# Varying a nanobody against the bacterial enzyme RutB

A protein surface that mixes hydrocarbon with charge poses a double problem: a binder has to cover the nonpolar side chains without stripping water from charged groups it cannot pair. The site considered here, on the bacterial peroxyureidoacrylate/ureidoacrylate amidohydrolase RutB, is such a surface. It is largely helical, with alanine, methionine and leucine set among aspartates and arginines.

The target sequence: MMGKVRWAINSARTALIVVDMQKVFCVEGEGLYVPETANIFENIQALSSLMRQRKMPVIYLRHVVRGDGEDTGRMLDFYPNVNELLGRDNPAVEIIDALAPRPGDIVVDKLFYSGFHNTDLDAILRMKDIDTLIVCGTVTNVCCETTIRDGAHREYKMIALSDANAAMPYPDMGFGEVSAAEVQRISLSAMAYEFAEVTDTADIMARIQLVE

The starting binder, a 125-residue nanobody: QVQLVETGGGLVQPGGSLRLSCTASGFTSKSLLSNWVRQAPGKGLEWLSGINDKTGSTYYADSVKGRFTISRDNAKNTLYLQMNSLQPDDTAVYFCAKLVFDSDDDDEPDVLMIWGQGTQVTVSS

A model of the two together, with the target as the first chain:
Amino acid sequence: MMGKVRWAINSARTALIVVDMQKVFCVEGEGLYVPETANIFENIQALSSLMRQRKMPVIYLRHVVRGDGEDTGRMLDFYPNVNELLGRDNPAVEIIDALAPRPGDIVVDKLFYSGFHNTDLDAILRMKDIDTLIVCGTVTNVCCETTIRDGAHREYKMIALSDANAAMPYPDMGFGEVSAAEVQRISLSAMAYEFAEVTDTADIMARIQLVE
Amino acid sequence: QVQLVETGGGLVQPGGSLRLSCTASGFTSKSLLSNWVRQAPGKGLEWLSGINDKTGSTYYADSVKGRFTISRDNAKNTLYLQMNSLQPDDTAVYFCAKLVFDSDDDDEPDVLMIWGQGTQVTVSS
């Protein structure tokens, strides 16, 4: 194993966090489309099904704002159309149909990038006695990584899935273009170095399936 | 309908080697991970090794790391376990098992483990 840690999986203390798998990010033609998300649907679907079969929590994060500008702040400076794209009245803020939440799943709406920032996520996890978080979704280098880093600061054992998180490329922001593959490699490396265990979906599913 | 058949077990002296084979047959659900698991007499199941069916990444339990090697031949639908430096406490029934994703159900796809019948390995003087 190339990473520094390999957390033991305790099914009574482990939850799945599915980050921002919303139509606006996942459906071609939508305003914040991330093409790489097409590569992770099946892995998330398989893992979330296993989690439910084992009665382990499945928690979805959605990035959703009021749409009236009252709760977007500085984000408007970076995304002038954020109220249109992530407003609660836009149908595209819903989770994609392939990953639709099931009865018993939890959905947490967030106004910012981290699932922990000004949400009830931490409270939910503490009430369920959770200490280990498996994180998948989009985008690897933004909402996923920010949530992973915040979870690590809160002393959660974080697990990032190399084949169930999807990065976006960066256009030339003054430093040259950065491909989605480069972003993925660097983001996963940074997380593996000091914030999380990084492994793949098949490995984590086998570890979950084989615990008593 | 997937069937898994293990072969290659038998009696071997301490320090010896064996290669187990597991051949898959039938129409298959998508396989995610192929595994070797053993059960020693009077003991529970012990996971030994796995290989990611898509990427070929391999994983090993600490108890066998360095002595056992998992591999596959996709053209023959065959999984292998090369076991070296065998000791009496390696005596067990060895199973191959596949973690599969069954997407035939329109509601929620099933994730399940499909098991072979096992092959006996006995390490004795």

All structures and outcomes here are computed predictions, with no binding measured. Numbering runs sequentially along each chain rather than by an antibody scheme. Every change is made in the binder, and each trial is compared with the best design so far, called the reference.

Trial 1. F101Y leaves the nanobody a predicted binder of about equal strength. In CDR3, F101 lies against target E42, Q45 and A46. Tyrosine keeps E42 and A46 but leaves Q45, while binder L99 picks up target A206. The added hydroxyl finds no hydrogen bond on the target, and the starting design remains the reference.

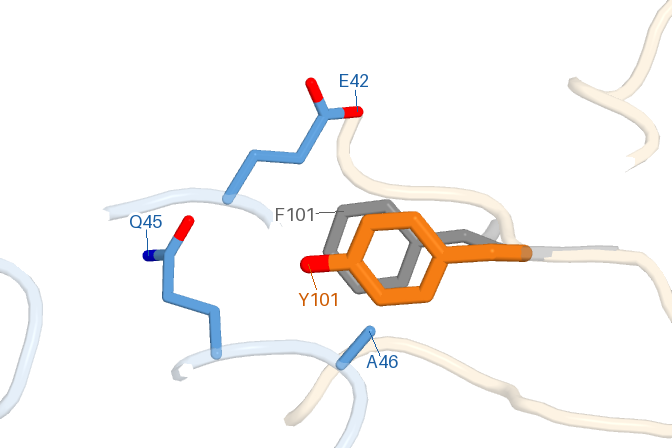
F101Y beside target E42, Q45 and A46, with the old side chain gray, the new one orange and target residues blue. These views use one predicted model apiece and draw its polar contacts as dashes; a bond that most other predictions lack is treated as absent in the text.

Trial 2. The binder is altered by N52M/D107P, and its predicted grip loosens. N52 in CDR2 hydrogen-bonds to target D200, and D107 in CDR3 grazes target R102. The variant cannot be placed reliably, so its contacts are unknown. Losing the amide or constraining the loop with proline could each be responsible, and neither change is kept.

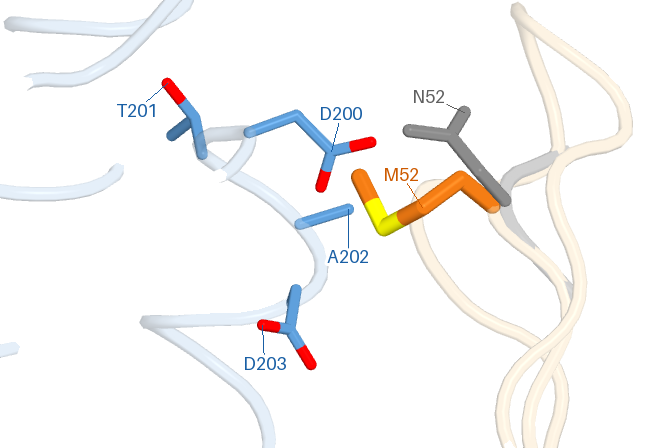
N52M, overlaid on the reference pose, with target D200, T201, A202 and D203.

Trial 3. The computed binding verdict on V111Y: worsened. V111 in CDR3 nestles against target A46, L50 and M205, a nonpolar patch suited to a compact side chain. The variant has no dependable pose, but a large ring with a polar tip plausibly fits poorly here. Valine stays.

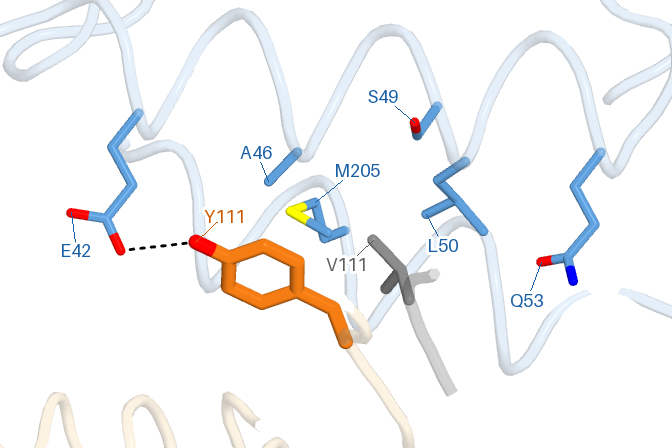
V111Y among target E42, A46, S49, L50, Q53 and M205.

Trial 4. Relative to the reference, F101L is predicted to bind far better. Leucine gives up the ring's contacts with target E42 and Q45 and only brushes A46. Elsewhere, binder L33 gains target D203 and binder L99 gains A202 and A206, although binder M113 loses Q209. Removing the ring may let the rest of the interface settle more favorably, which would explain how a residue can help by touching less. This variant becomes the reference.

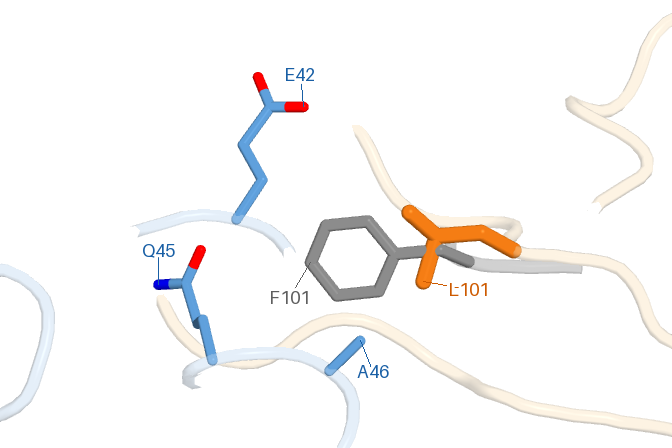
F101L with target E42, Q45 and A46.

Trial 5. The N52I/E108L variant's engagement with the target is expected to fade sharply. In the reference, N52 bonds to target D200, while E108 in CDR3 rests against target S49 and R102 and forms a salt bridge with R52. The variant's placement is uncertain, but hydrocarbon side chains can supply neither polar bond. The cost cannot be divided between the changes, and both are dropped.

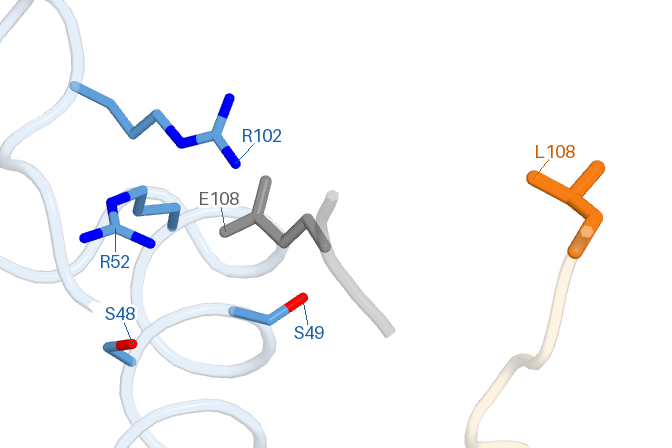
E108L, overlaid on the reference pose, with target S48, S49, R52 and R102.

Trial 6. D107Q/D110S leaves the nanobody about as good a binder in the model. At position 107, a salt bridge with target R102 gives way to a backbone hydrogen bond. Position 110, also in CDR3, skims target Q53 before and after. These negative charges appear dispensable, and the reference stands.

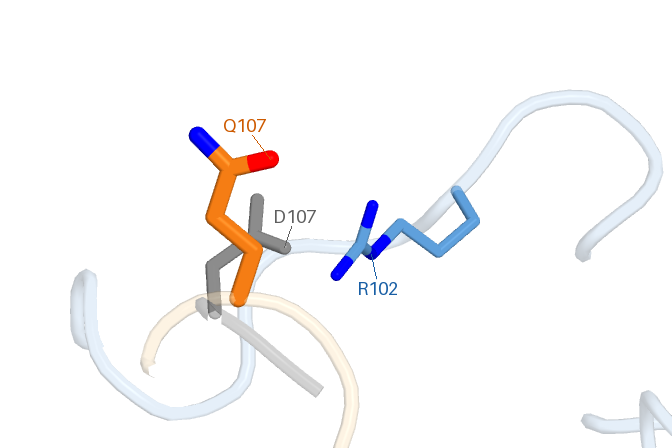
D107Q beside target R102.

Trial 7. The binder is altered by L101V, and its modelled grip stays much as it was. Valine, like leucine, makes only glancing contact with target A46. Both smaller aliphatic residues thus seem to suit this position better than the aromatic rings. Leucine is retained.

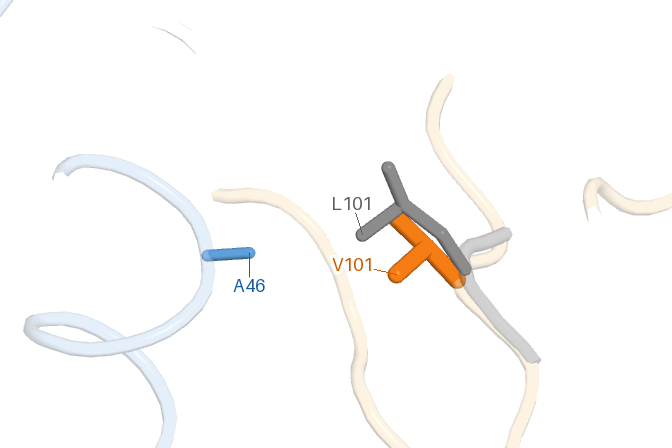
L101V beside target A46.

Trial 8. The predicted binding verdict on L33M: improved. In the reference, this CDR1 leucine meets target A202 and D203. Methionine holds both and also reaches A206, while binder L99 loses A202. A longer, unbranched side chain may follow this stretch of helix more easily. L33M joins F101L in the reference.

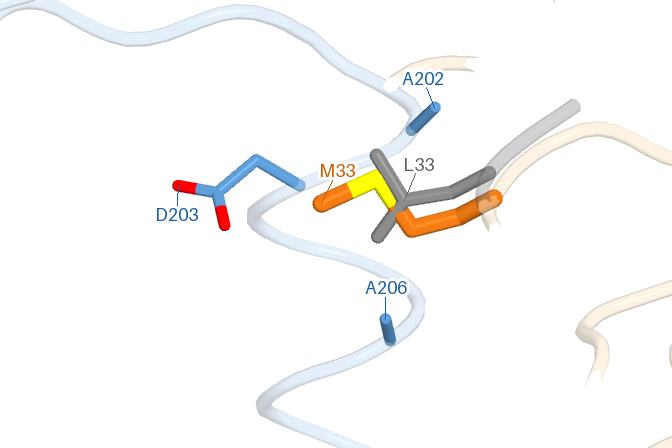
L33M with target A202, D203 and A206.

Trial 9. Relative to the reference, E108D/V111I is predicted to bind about the same. The shorter aspartate keeps a hydrogen bond to target S49 but loses the salt bridges with R52 and R102. Isoleucine keeps target L50, leaves M205 and forms a backbone hydrogen bond with Q209. Binder D106 also gains a backbone bond to target Q45, and binder P109 meets A46. Gains may offset losses, and neither change is carried forward.

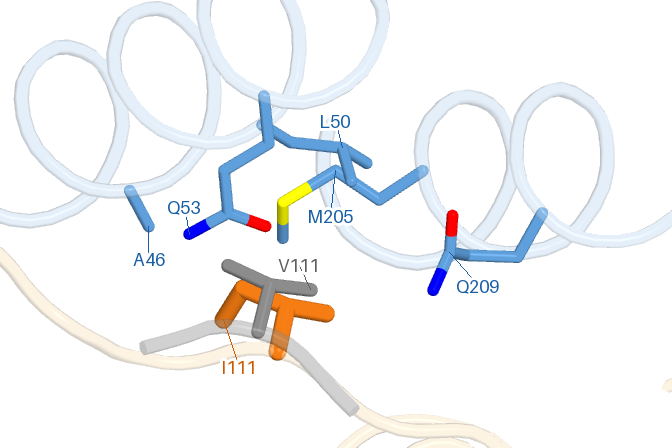
V111I among target A46, L50, Q53, M205 and Q209.

Trial 10. The S57T/L112P variant's engagement with the target is expected to intensify. Position 57 in CDR2 remains at the fringe of target M1 and D200, and position 112 in CDR3 at the fringe of Q209, while binder V111 loses target L50. These contacts do not explain the gain. Proline might steady the loop, but neither change is tested alone. Both enter the reference.

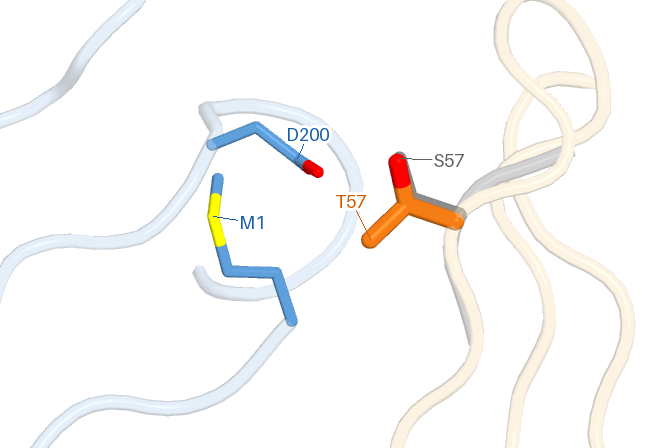
S57T near target M1 and D200.

Trial 11. L99F/D107Q leaves the nanobody a far weaker predicted binder. At CDR3 position 99, phenylalanine meets target M205, A206 and Q209, just as leucine does, while Q107 loses the backbone bond to target R102. Binder W47, P109 and M113 lose their packing with target R6, S49 and A206, respectively. The ring may wedge the surfaces apart, since D107Q is tolerated in trial 6, but that is a different background and neither change is isolated. The reference holds.

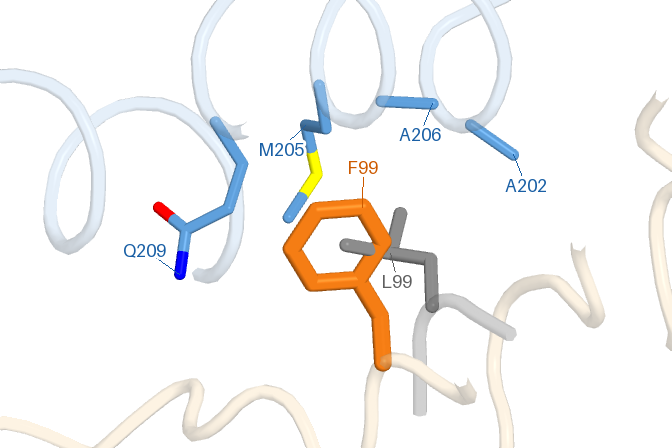
L99F with target A202, M205, A206 and Q209.

Trial 12. The binder is altered by M33V/D110T, and its computed grip loosens greatly. Valine keeps target A202 and A206 but not D203, and position 110 still only skims Q53. Binder V111 trades target M205 for L50, while binder P109 and M113 lose packing with S49 and A206. The result fits a need for reach at position 33, though threonine could also disturb CDR3. Both changes are dropped.

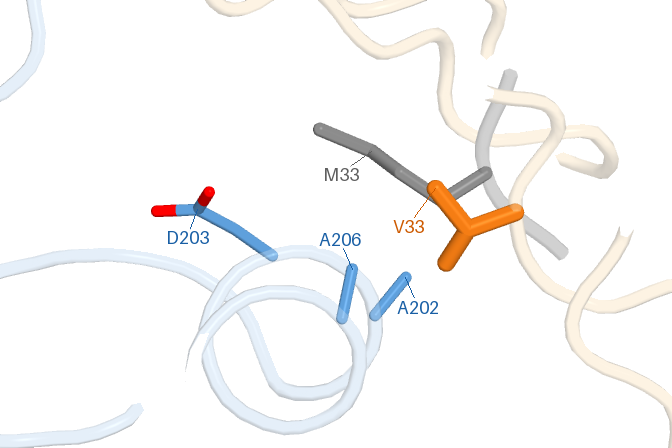
M33V with target A202, D203 and A206.

Trial 13. The modelled binding verdict on N35D: steady. Either residue at this CDR1 position makes only faint contact with target A206, and binder V111 regains target L50. A charge of nearly the same shape seems tolerated, and the reference keeps asparagine.

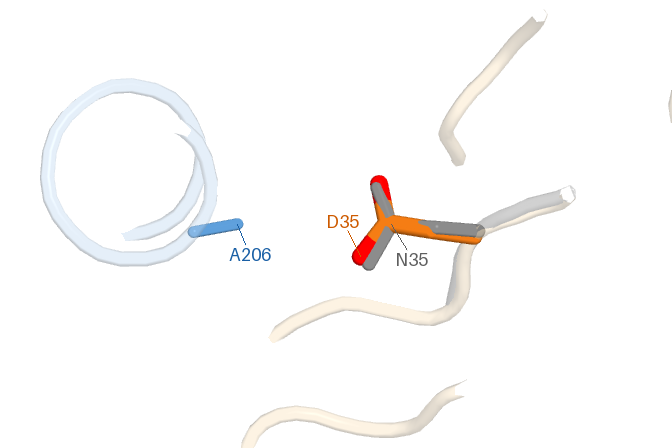
N35D near target A206.

Trial 14. Relative to the reference, N35W/Y59L is predicted to bind far worse. Y59 in CDR2 lies across target M2, R6, D200 and D203 and hydrogen-bonds to D200, whereas leucine retains only D203. Tryptophan reaches target A206, R207 and L210, but binder V37 and M113 lose L210. New contacts from binder D110 to target Q53 and from V111 to L50 do not compensate. The missing tyrosine, crowding by tryptophan or both could be responsible, and neither change is kept.

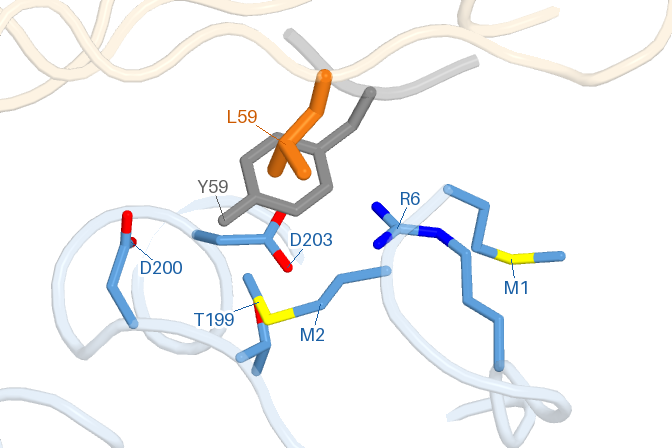
Y59L among target M1, M2, R6, T199, D200 and D203.

Trial 15. The N52Y/Y59F variant's engagement with the target is expected to fade steeply. Y52 lies against target D200 and A202 and hydrogen-bonds to D163, while F59 keeps only D203, so neither position bonds to D200 any longer. In CDR3, D110 gains a bond to target Q53, but L99 loses Q209 and P109 loses its backbone bond to S49. Covering the D200 carboxylate while removing its partners is a plausible cost, though the changes are not separated. The reference is unchanged.

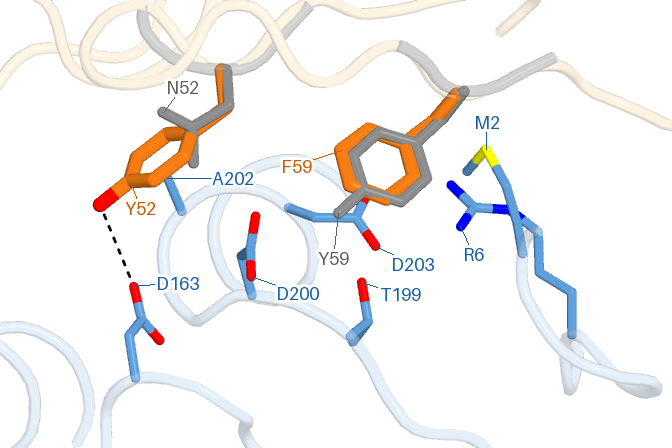
N52Y/Y59F with target M2, R6, D163, T199, D200, A202 and D203.

The best design overall carries L33M/S57T/F101L/L112P. Its interface is modelled with confidence, and it is predicted to bind far better than the start.

Its sequence: QVQLVETGGGLVQPGGSLRLSCTASGFTSKSLMSNWVRQAPGKGLEWLSGINDKTGTTYYADSVKGRFTISRDNAKNTLYLQMNSLQPDDTAVYFCAKLVLDSDDDDEPDVPMIWGQGTQVTVSS

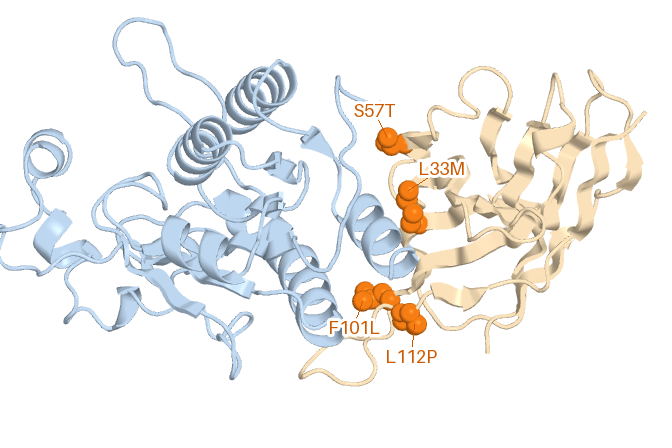
The whole final complex, with the target pale blue, the binder pale orange and side chains that differ from the start as orange spheres.

Against this target, the predictions favor nonpolar cover along the helix from A202 to L210. Binder M33, L99, V111 and M113 provide it, with framework V37, W47 and W115 gathered at target L210. They prefer a long, flexible side chain at binder position 33, a compact aliphatic one at 111, and leucine or valine at 101. T57 and P112 are favored as a pair, for reasons the contacts leave open.

Around that cover, the favored designs give the target's polar groups partners. Binder N52 and Y59 hydrogen-bond to target D200, and the backbone of binder P109 bonds to S49. Binder E108 pairs with target R52, although aspartate is tolerated there alongside V111I. The predictions disfavor aromatic rings at binder positions 101 and 111. With less certainty, because those changes come in pairs, they also argue against extra bulk at 35 and 99, a short side chain at 33, a nonpolar one at 108, and giving up the hydrogen bonds to target D200.